The target is bacterial D-aminoacyl-tRNA deacylase.

Target sequence: MRAVVQRVCLAEVEIEGEHKRSIGRGLLVFLGVAEADAESDAVYLAEKVANLRIFDDPDGRMNLSVRDVDASALVVPNFTLYGDCRKGRRPSYTQAAGAELGNRLYERFVRELQSVIPVQTGEFQATMKVTLRNDGPVTLLLDSRKQF

Starting minibinder sequence: GKILVPLDENRQAILEKKDDGSWSATVVPKEGKEDAPPVPWTSDYEKNKKNPNQSKLTLTVTQGDEVKKYEFILQQ

Predicted starting complex, target first:
């Protein structure tokens, strides 16, 4: 399971022109589910994301988590995190989970993270437009299989 | 258009109508309260499927242990 985590002062997802969900200060999380993933991958990454020390303490050091600063997360499903660009000009997505597994483990990640902070969500398999203001910048790449 | 909505002594919401006719909210300090610490907030905008001239914007603001919800019914 892969996550791209960005520290934001504002983030919003527009879902098929019908819904808009926004957060203030917090994390924008793009989440990709692999076909080989299990619920343990979702639990691992949710705990990892919740405890990343990337918010400034009073001394200006990044020692605080999203929990410590009482911030929110916006979690957007994104299968293209499993895009393999090593061959040719067209990415391959063969590692990405199918619809059923992808949605189930996306929902599991969201539930785990919601247990500790407020979470807004995108919509699985919807067309989405994402707007963010990265605050830093701070961008982290996480893989539950530790391929990076 | 923008609409300013008082939330408490330190904070207000800015409601903004976008070019596509949708609405958004942000939470900001009131004038003269710029030193107030930020608080967690989220918003959810949804069109009314049964009444296309109406939409709902829900703003949720967390202050310590207290969660406050503000619902705005928008006529267009």
């Amino acid at each position: 399971m892969r996550a791209v985590v960005q520290r934001v002062c504002l983030a919003e997802v527009e879902i098929e022109g019908e819904h808009k969900r926004s957060i203030g200060r917090g994390l924008l999380v793009f989440l990709g589910v692999a076909e080989a993933d299990a619920e343990s991958d979702a639990v691992y990454l949710a705990e990892k994301v919740a405890n990343l020390r990337i918010f400034d303490d009073p001394d200006g050091r990044m020692n605080l988590s999203v929990r410590d600063v009482d911030a929110s997360a916006l979690v957007v499903p994104n299968f293209t995190l499993y895009g393999d660009c090593r061959k040719g000009r067209r990415p391959s997505y063969t590692q990405a989970a199918g619809a059923e597994l992808g949605n189930r483990l996306y929902e599991r990640f969201v539930r785990e993270l919601q247990s500790v902070i407020p979470v807004q969500t995108g919509e699985f398999q919807a067309t989405m437009k994402v707007t963010l203001r990265n605050d830093g910048p701070v961008t982290l790449l996480l893989d539950s299989r530790k391929q990076f | 258009g923008k609409i300013l909505v008082p939330l408490d002594e330190n904070r207000q919401a800015i409601l903004e109508k976008k070019d596509d006719g949708s609405w958004s909210a942000t939470v900001v300090p009131k004038e003269g309260k710029e030193d107030a610490p930020p608080v967690p907030w989220t918003s959810d905008y949804e069109k009314n499927k049964k009444n296309p001239n109406q939409s709902k914007l829900t703003l949720t603001v967390t202050q310590g242990d207290e969660v406050k919800k503000y619902e705005f019914i928008l006529q267009q």

All structures and binding outcomes described here are computational predictions, and none comes from an experiment.

The first step combines K18R and K49P in the binder, and predicted binding is unchanged. Lys18, on the binder's second strand, only grazes target Lys20. Arginine forms a salt bridge with target Glu12 but also puts positive charge near Lys20, and the two effects may cancel. Proline in the loop at position 49 gives up a faint contact with target Glu18. The starting design remains the parent sequence, the best so far and the basis for the next step.

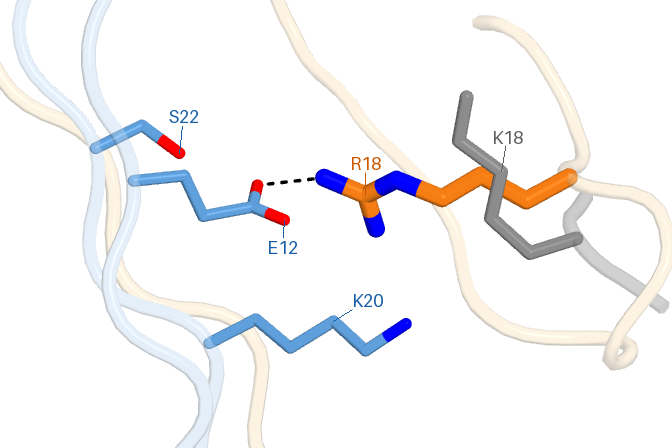
K18R is shown with target Glu12, Lys20 and Ser22, with the old side chain in gray, the new one in orange and target residues in blue. Throughout, dashed lines are the polar contacts of just the one model drawn; some don't hold up in repeat predictions, and the text doesn't count them.

K18E together with E46P ranks about the same as the parent sequence. Glutamate at 18 has as little contact with target Lys20 as lysine does. On the binder's fourth strand, Glu46 rests against target His19 and hydrogen bonds to it, whereas proline merely brushes His19 and Glu18. Either that hydrogen bond matters little or something else makes up for it. Neither substitution is kept.

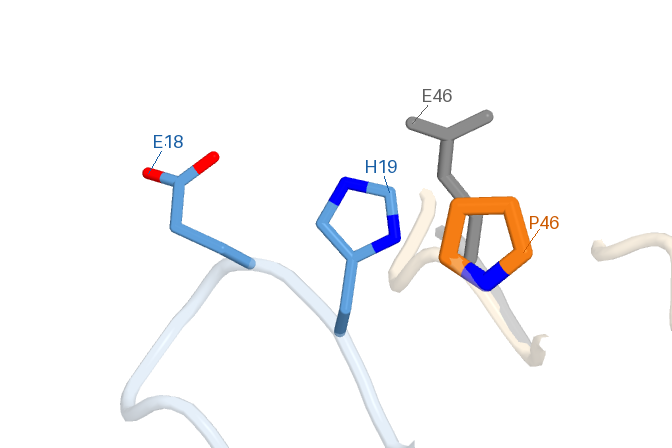
E46P is shown with target Glu18 and His19.

Pairing S22G with D44P gives a predicted loss, and the binder can no longer be placed reliably on the target. Glycine removes the hydroxyl with which binder Ser22 hydrogen bonds to target Lys20. Asp44 makes only light contacts here, but it lies between binder Ser43 and Tyr45, which both form backbone hydrogen bonds with a target strand. Proline could distort that pairing, although either substitution may be responsible.

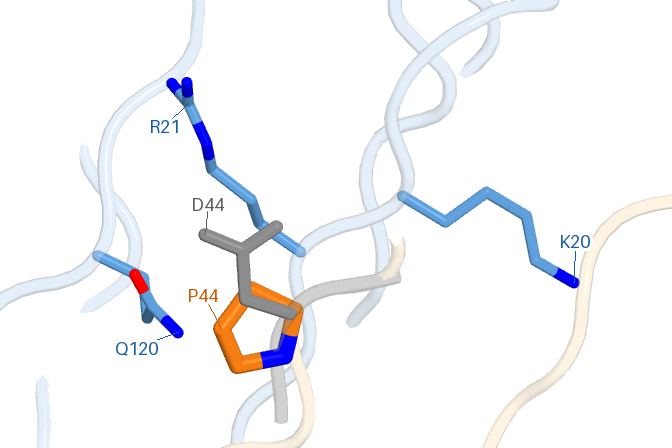
D44P is overlaid on the parent's pose, with target Lys20, Arg21 and Gln120.

The variant with K18H and P40Q also ranks worse, and its binding mode is uncertain. Binder Lys18 has little contact to lose, while Pro40, just ahead of the paired stretch of the fourth strand, sits against target Asp70. A longer glutamine may fit poorly beside that loop, but its effect cannot be separated from that of the histidine.

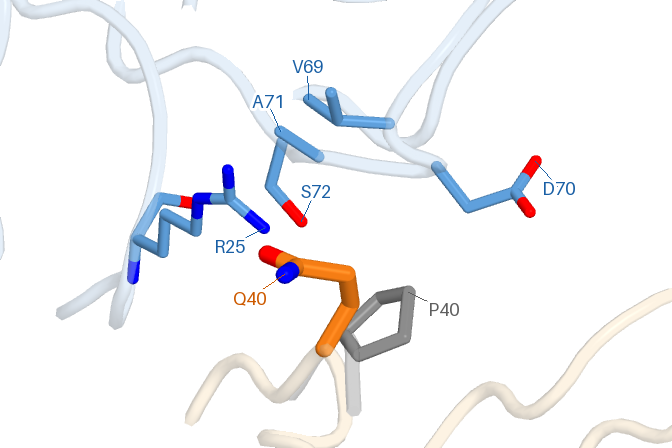
P40Q is shown with target Arg25, Val69, Asp70, Ala71 and Ser72.

W41Y with D44S is expected to reduce affinity, and no dependable model of the complex emerges. Binder Trp41 lies across target Leu10, Ile23 and Gly24, and its backbone hydrogen bonds to that of Gly24. Tyrosine's smaller, more polar ring plausibly covers this hydrophobic patch less well. Serine also removes a negative charge near target Arg21, so there are two possible causes.

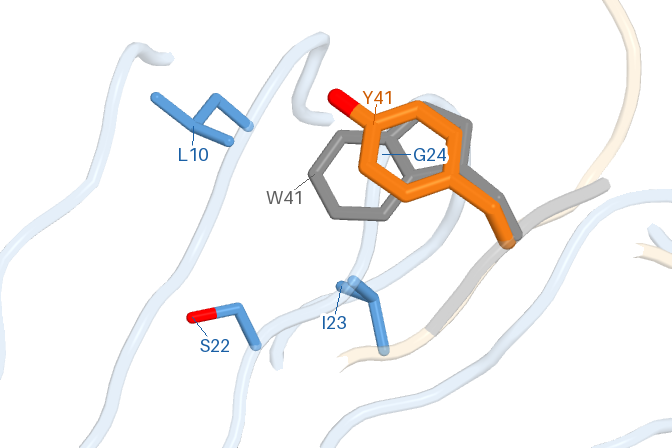
W41Y is overlaid on the parent's pose, with target Leu10, Ser22, Ile23 and Gly24.

The next step introduces P40A and S43A, and predicted binding is improved. Alanine at 40 has the backbone NH that proline lacks, and it forms a main-chain hydrogen bond with target Asp70 while nestling against Ala71 and Pro118. The backbone of binder Trp41 gains a hydrogen bond to target Ser72. Alanine at 43 keeps both of serine's hydrogen bonds, to target Ser22 and Gln120, since these use the binder's backbone. Both substitutions enter the parent sequence.

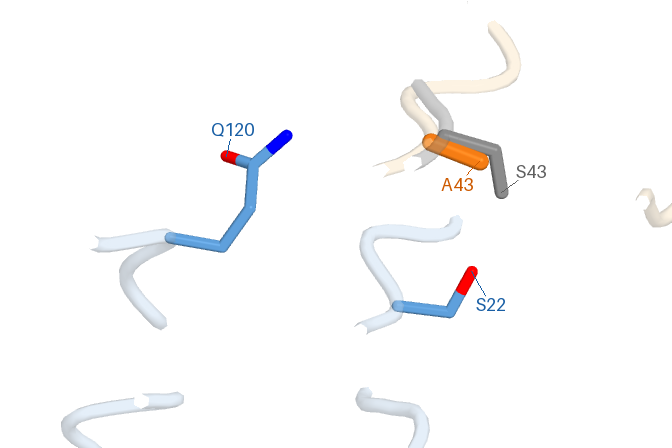
S43A is shown with target Ser22 and Gln120.

Combining S24K and W41I produces a large predicted loss, leaving the binder's position unresolved. Binder Ser24 is only in slight contact with target Glu12 and Lys20, and a lysine there could be repelled by the latter. Isoleucine at 41 is hydrophobic but cannot match the broad face that tryptophan presents to target Leu10, Ile23 and Gly24. A second loss involving Trp41 suggests that its ring matters, though neither step changes it alone.

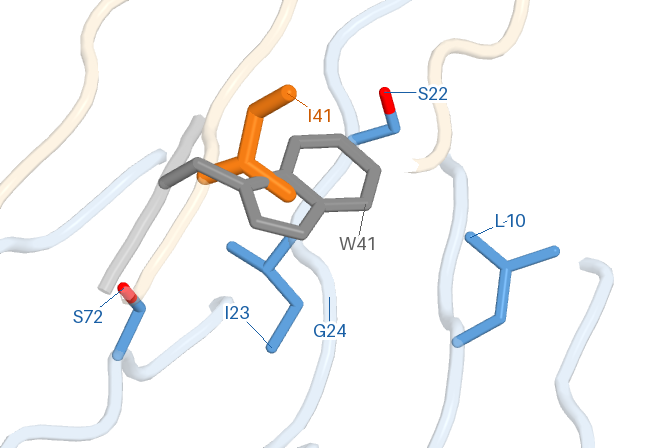
W41I is overlaid on the parent's pose, with target Leu10, Ser22, Ile23, Gly24 and Ser72.

A43S restores the original serine and leaves the ranking essentially level. The backbone hydrogen bonds to target Ser22 and Gln120 persist with either small side chain. This reversal suggests that the earlier gain comes mainly from P40A. The parent sequence retains Ala43.

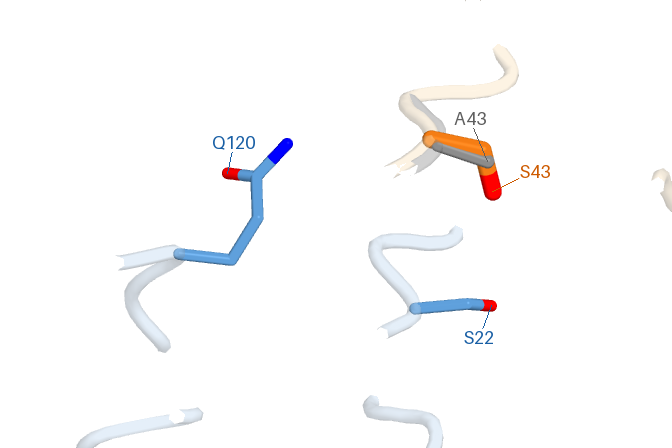
A43S is shown with target Ser22 and Gln120.

With T42M and K47N, the binder ranks better. Thr42 leans only on target Gln120, whereas the longer, flexible methionine also reaches the hydrophobic Ile23, Pro118 and Val119. In the loop after the fourth strand, Asn47 keeps lysine's backbone pairing and contact with target Glu18 and adds a hydrogen bond to the backbone of Gly17. Extra nonpolar burial and the added bond could each contribute, and both substitutions are carried forward.

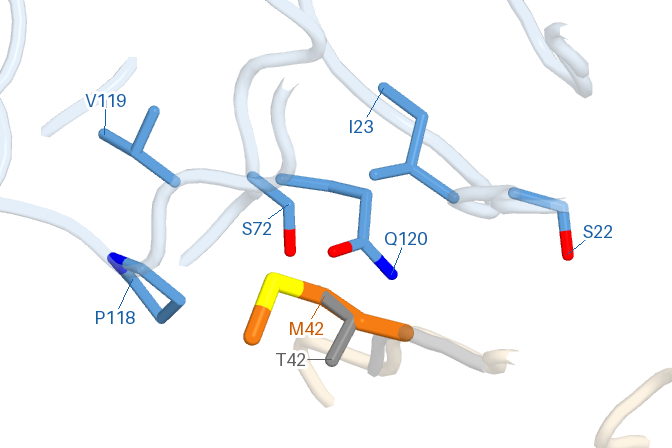
T42M is shown with target Ser22, Ile23, Ser72, Pro118, Val119 and Gln120.

A40S brings no clear change in predicted binding. Serine stays against target Ala71 but loses the backbone hydrogen bond with Asp70, while binder Met42 picks up a contact with target Ser72. That hydrogen bond therefore seems dispensable, and small size may be what suits position 40. Alanine stays.

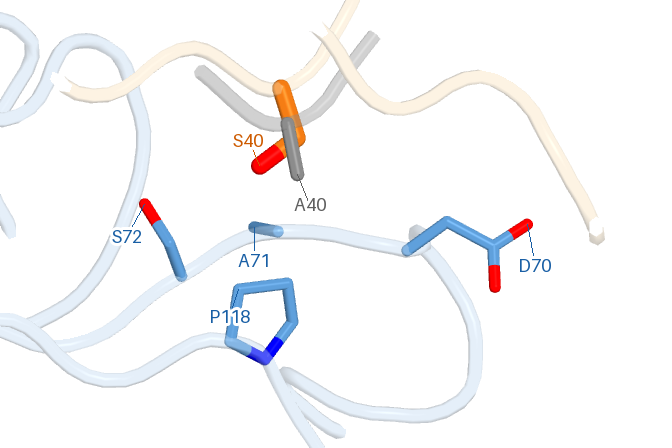
A40S is shown with target Asp70, Ala71, Ser72 and Pro118.

The single substitution E46F is expected to enhance affinity. In this parent sequence, Glu46 touches target His19 without hydrogen bonding to it, and phenylalanine has the same partner, so the contacts alone do not explain the gain. An aromatic ring may make a better surface for the histidine than a carboxylate does, and it removes a negative charge from the vicinity of target Glu18. Phe46 joins the parent sequence.

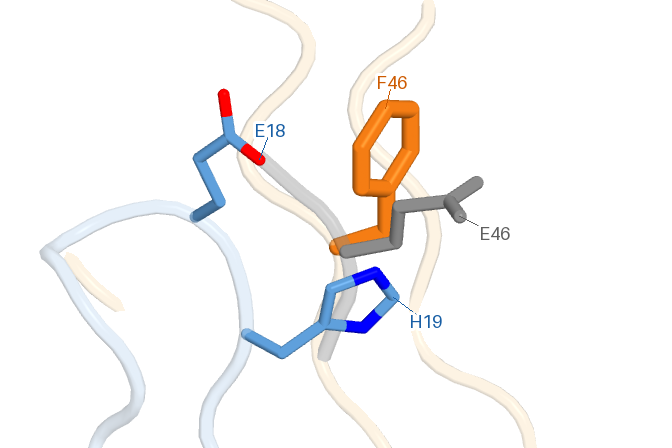
E46F is shown with target Glu18 and His19.

D44L with T62L ranks far worse, and the docking becomes unreliable. By this stage binder Asp44 hydrogen bonds to target His19 and lies against Arg21, with which it forms a salt bridge. Leucine can make neither polar interaction. On the binder's fifth strand, Thr62 touches target Pro118, and a larger residue there might add to the damage.

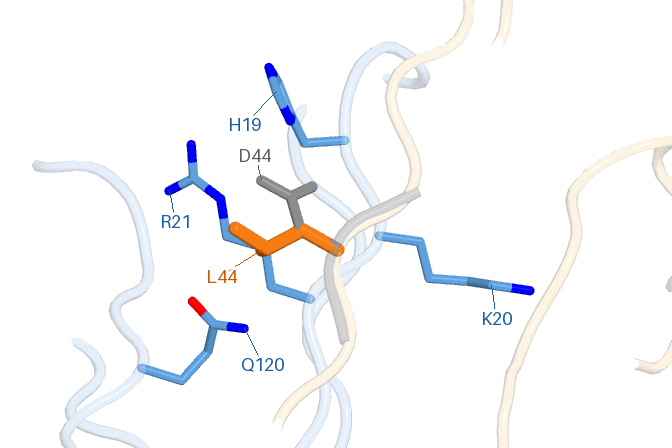
D44L is overlaid on the parent's pose, with target His19, Lys20, Arg21 and Gln120.

A large predicted loss also follows from P38Y with D44Q, again without a trustworthy placement of the binder. Pro38 is a binder loop residue that just skims target Arg25, and tyrosine adds bulk while freeing the loop's backbone. Glutamine at 44 can still hydrogen bond, but it is longer than aspartate and has no charge to pair with target Arg21. The lost salt bridge is a plausible cause, though the loop change may contribute.

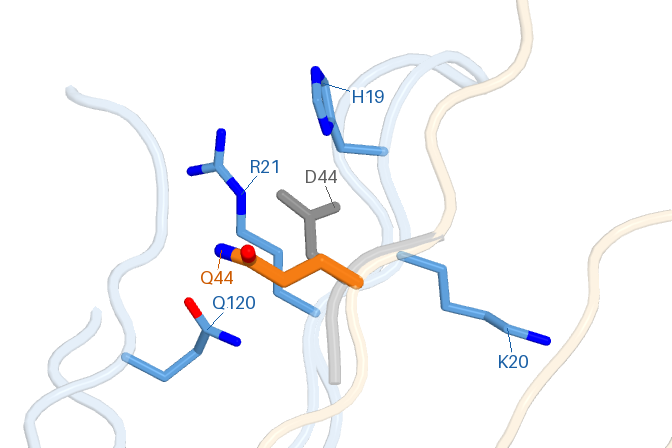
D44Q is overlaid on the parent's pose, with target His19, Lys20, Arg21 and Gln120.

A40Y, made alone, is far inferior by the score. Tyrosine hydrogen bonds to target Asp70 and to the backbones of Asp70 and Ala71, and it presses against both residues and Pro118. However, alanine's main-chain bond with Asp70 disappears, binder Met42 loses target Ile23, and binder Thr62 loses target Pro118. The bulky ring appears to pry its neighbors away, showing how a residue can gain contacts at the expense of the wider interface.

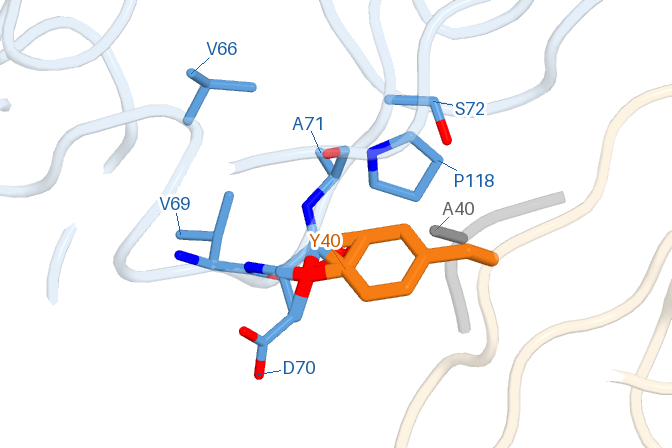
A40Y is shown with target Val66, Val69, Asp70, Ala71, Ser72 and Pro118.

K18E, this time by itself, yields a predicted gain. Both side chains make only marginal contact with target Lys20, so the contacts offer no explanation. Replacing a positive charge with a negative one near that lysine may help at longer range. The earlier pairing with E46P shows no gain, perhaps because the proline offsets it or because the parent sequence differs. Glu18 is adopted.

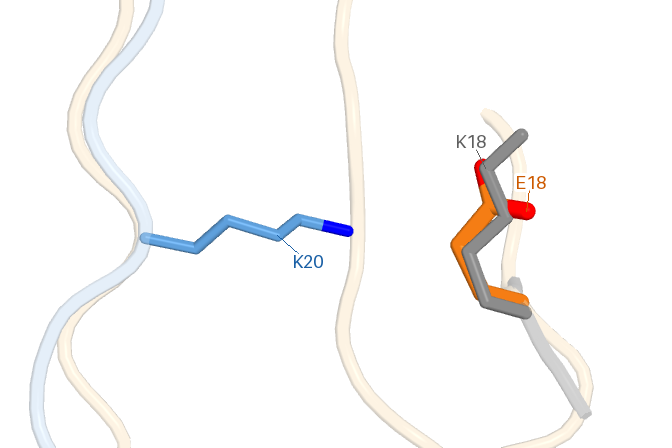
K18E is shown with target Lys20.

When D44N and Y45W are made together, predicted binding is reduced. Asparagine is nearly the shape of aspartate but is neutral, and it loses both the salt bridge with target Arg21 and the hydrogen bond to His19. Tryptophan at 45 preserves the backbone pairing with target Lys20 and adds contact with that residue, while the backbone of binder Trp23 gains a hydrogen bond to it. The lost interactions at 44 are the likelier cause, although tryptophan is not tested separately. Both substitutions are dropped.

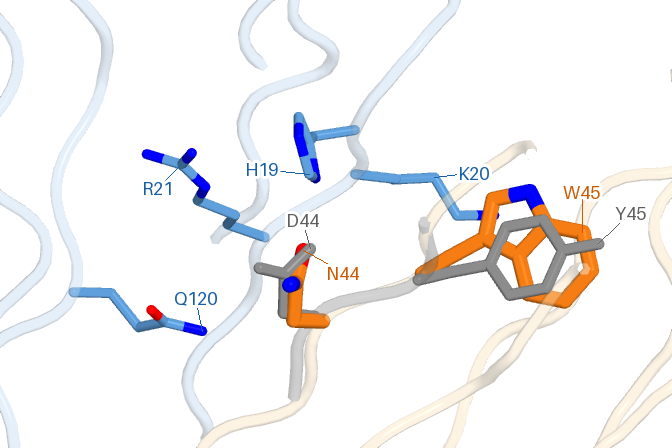
D44N and Y45W are shown with target His19, Lys20, Arg21 and Gln120.

The best design overall carries K18E, P40A, T42M, S43A, E46F and K47N. It ranks far better than the starting design, and its interface is predicted with confidence.

Final minibinder sequence: GKILVPLDENRQAILEKEDDGSWSATVVPKEGKEDAPPVAWMADYFNNKKNPNQSKLTLTVTQGDEVKKYEFILQQ

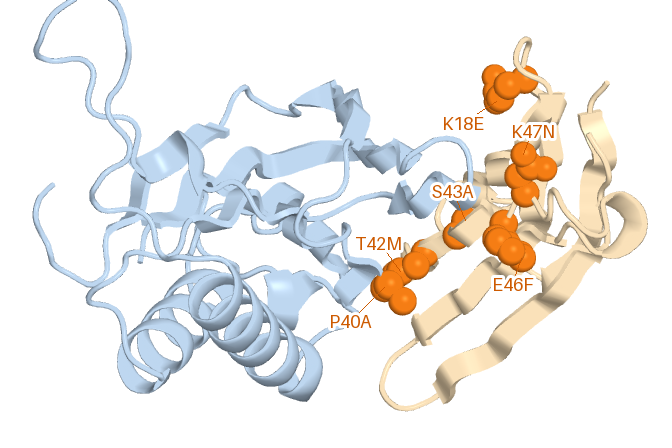
The whole final complex is shown with the target in pale blue, the binder in pale orange and side chains that differ from the start as orange spheres.

For this target, the predictions favor a binder strand that pairs with the exposed target strand, with the backbones of binder residues 41, 43, 45 and 47 bonding to target Gly24, Ser22, Lys20 and Glu18. Along it, they favor a small residue such as alanine or serine at both 40 and 43, and tryptophan at 41 over target Leu10 and Ile23. Methionine at 42 reaches target Ile23, Pro118 and Val119, and it is favored together with asparagine at 47, which bonds to target Gly17. Aspartate at 44 complements target Arg21 and His19, phenylalanine at 46 lies against His19, and glutamate is preferred to lysine at 18, near target Lys20.

The clearest thing to avoid is bulk at binder position 40. Replacing Trp41 or Asp44 also looks risky, since every variant that does so ranks worse, although each carries a second substitution. New contacts appear most useful when they leave the strand pairing and the neighboring hydrophobic contacts intact.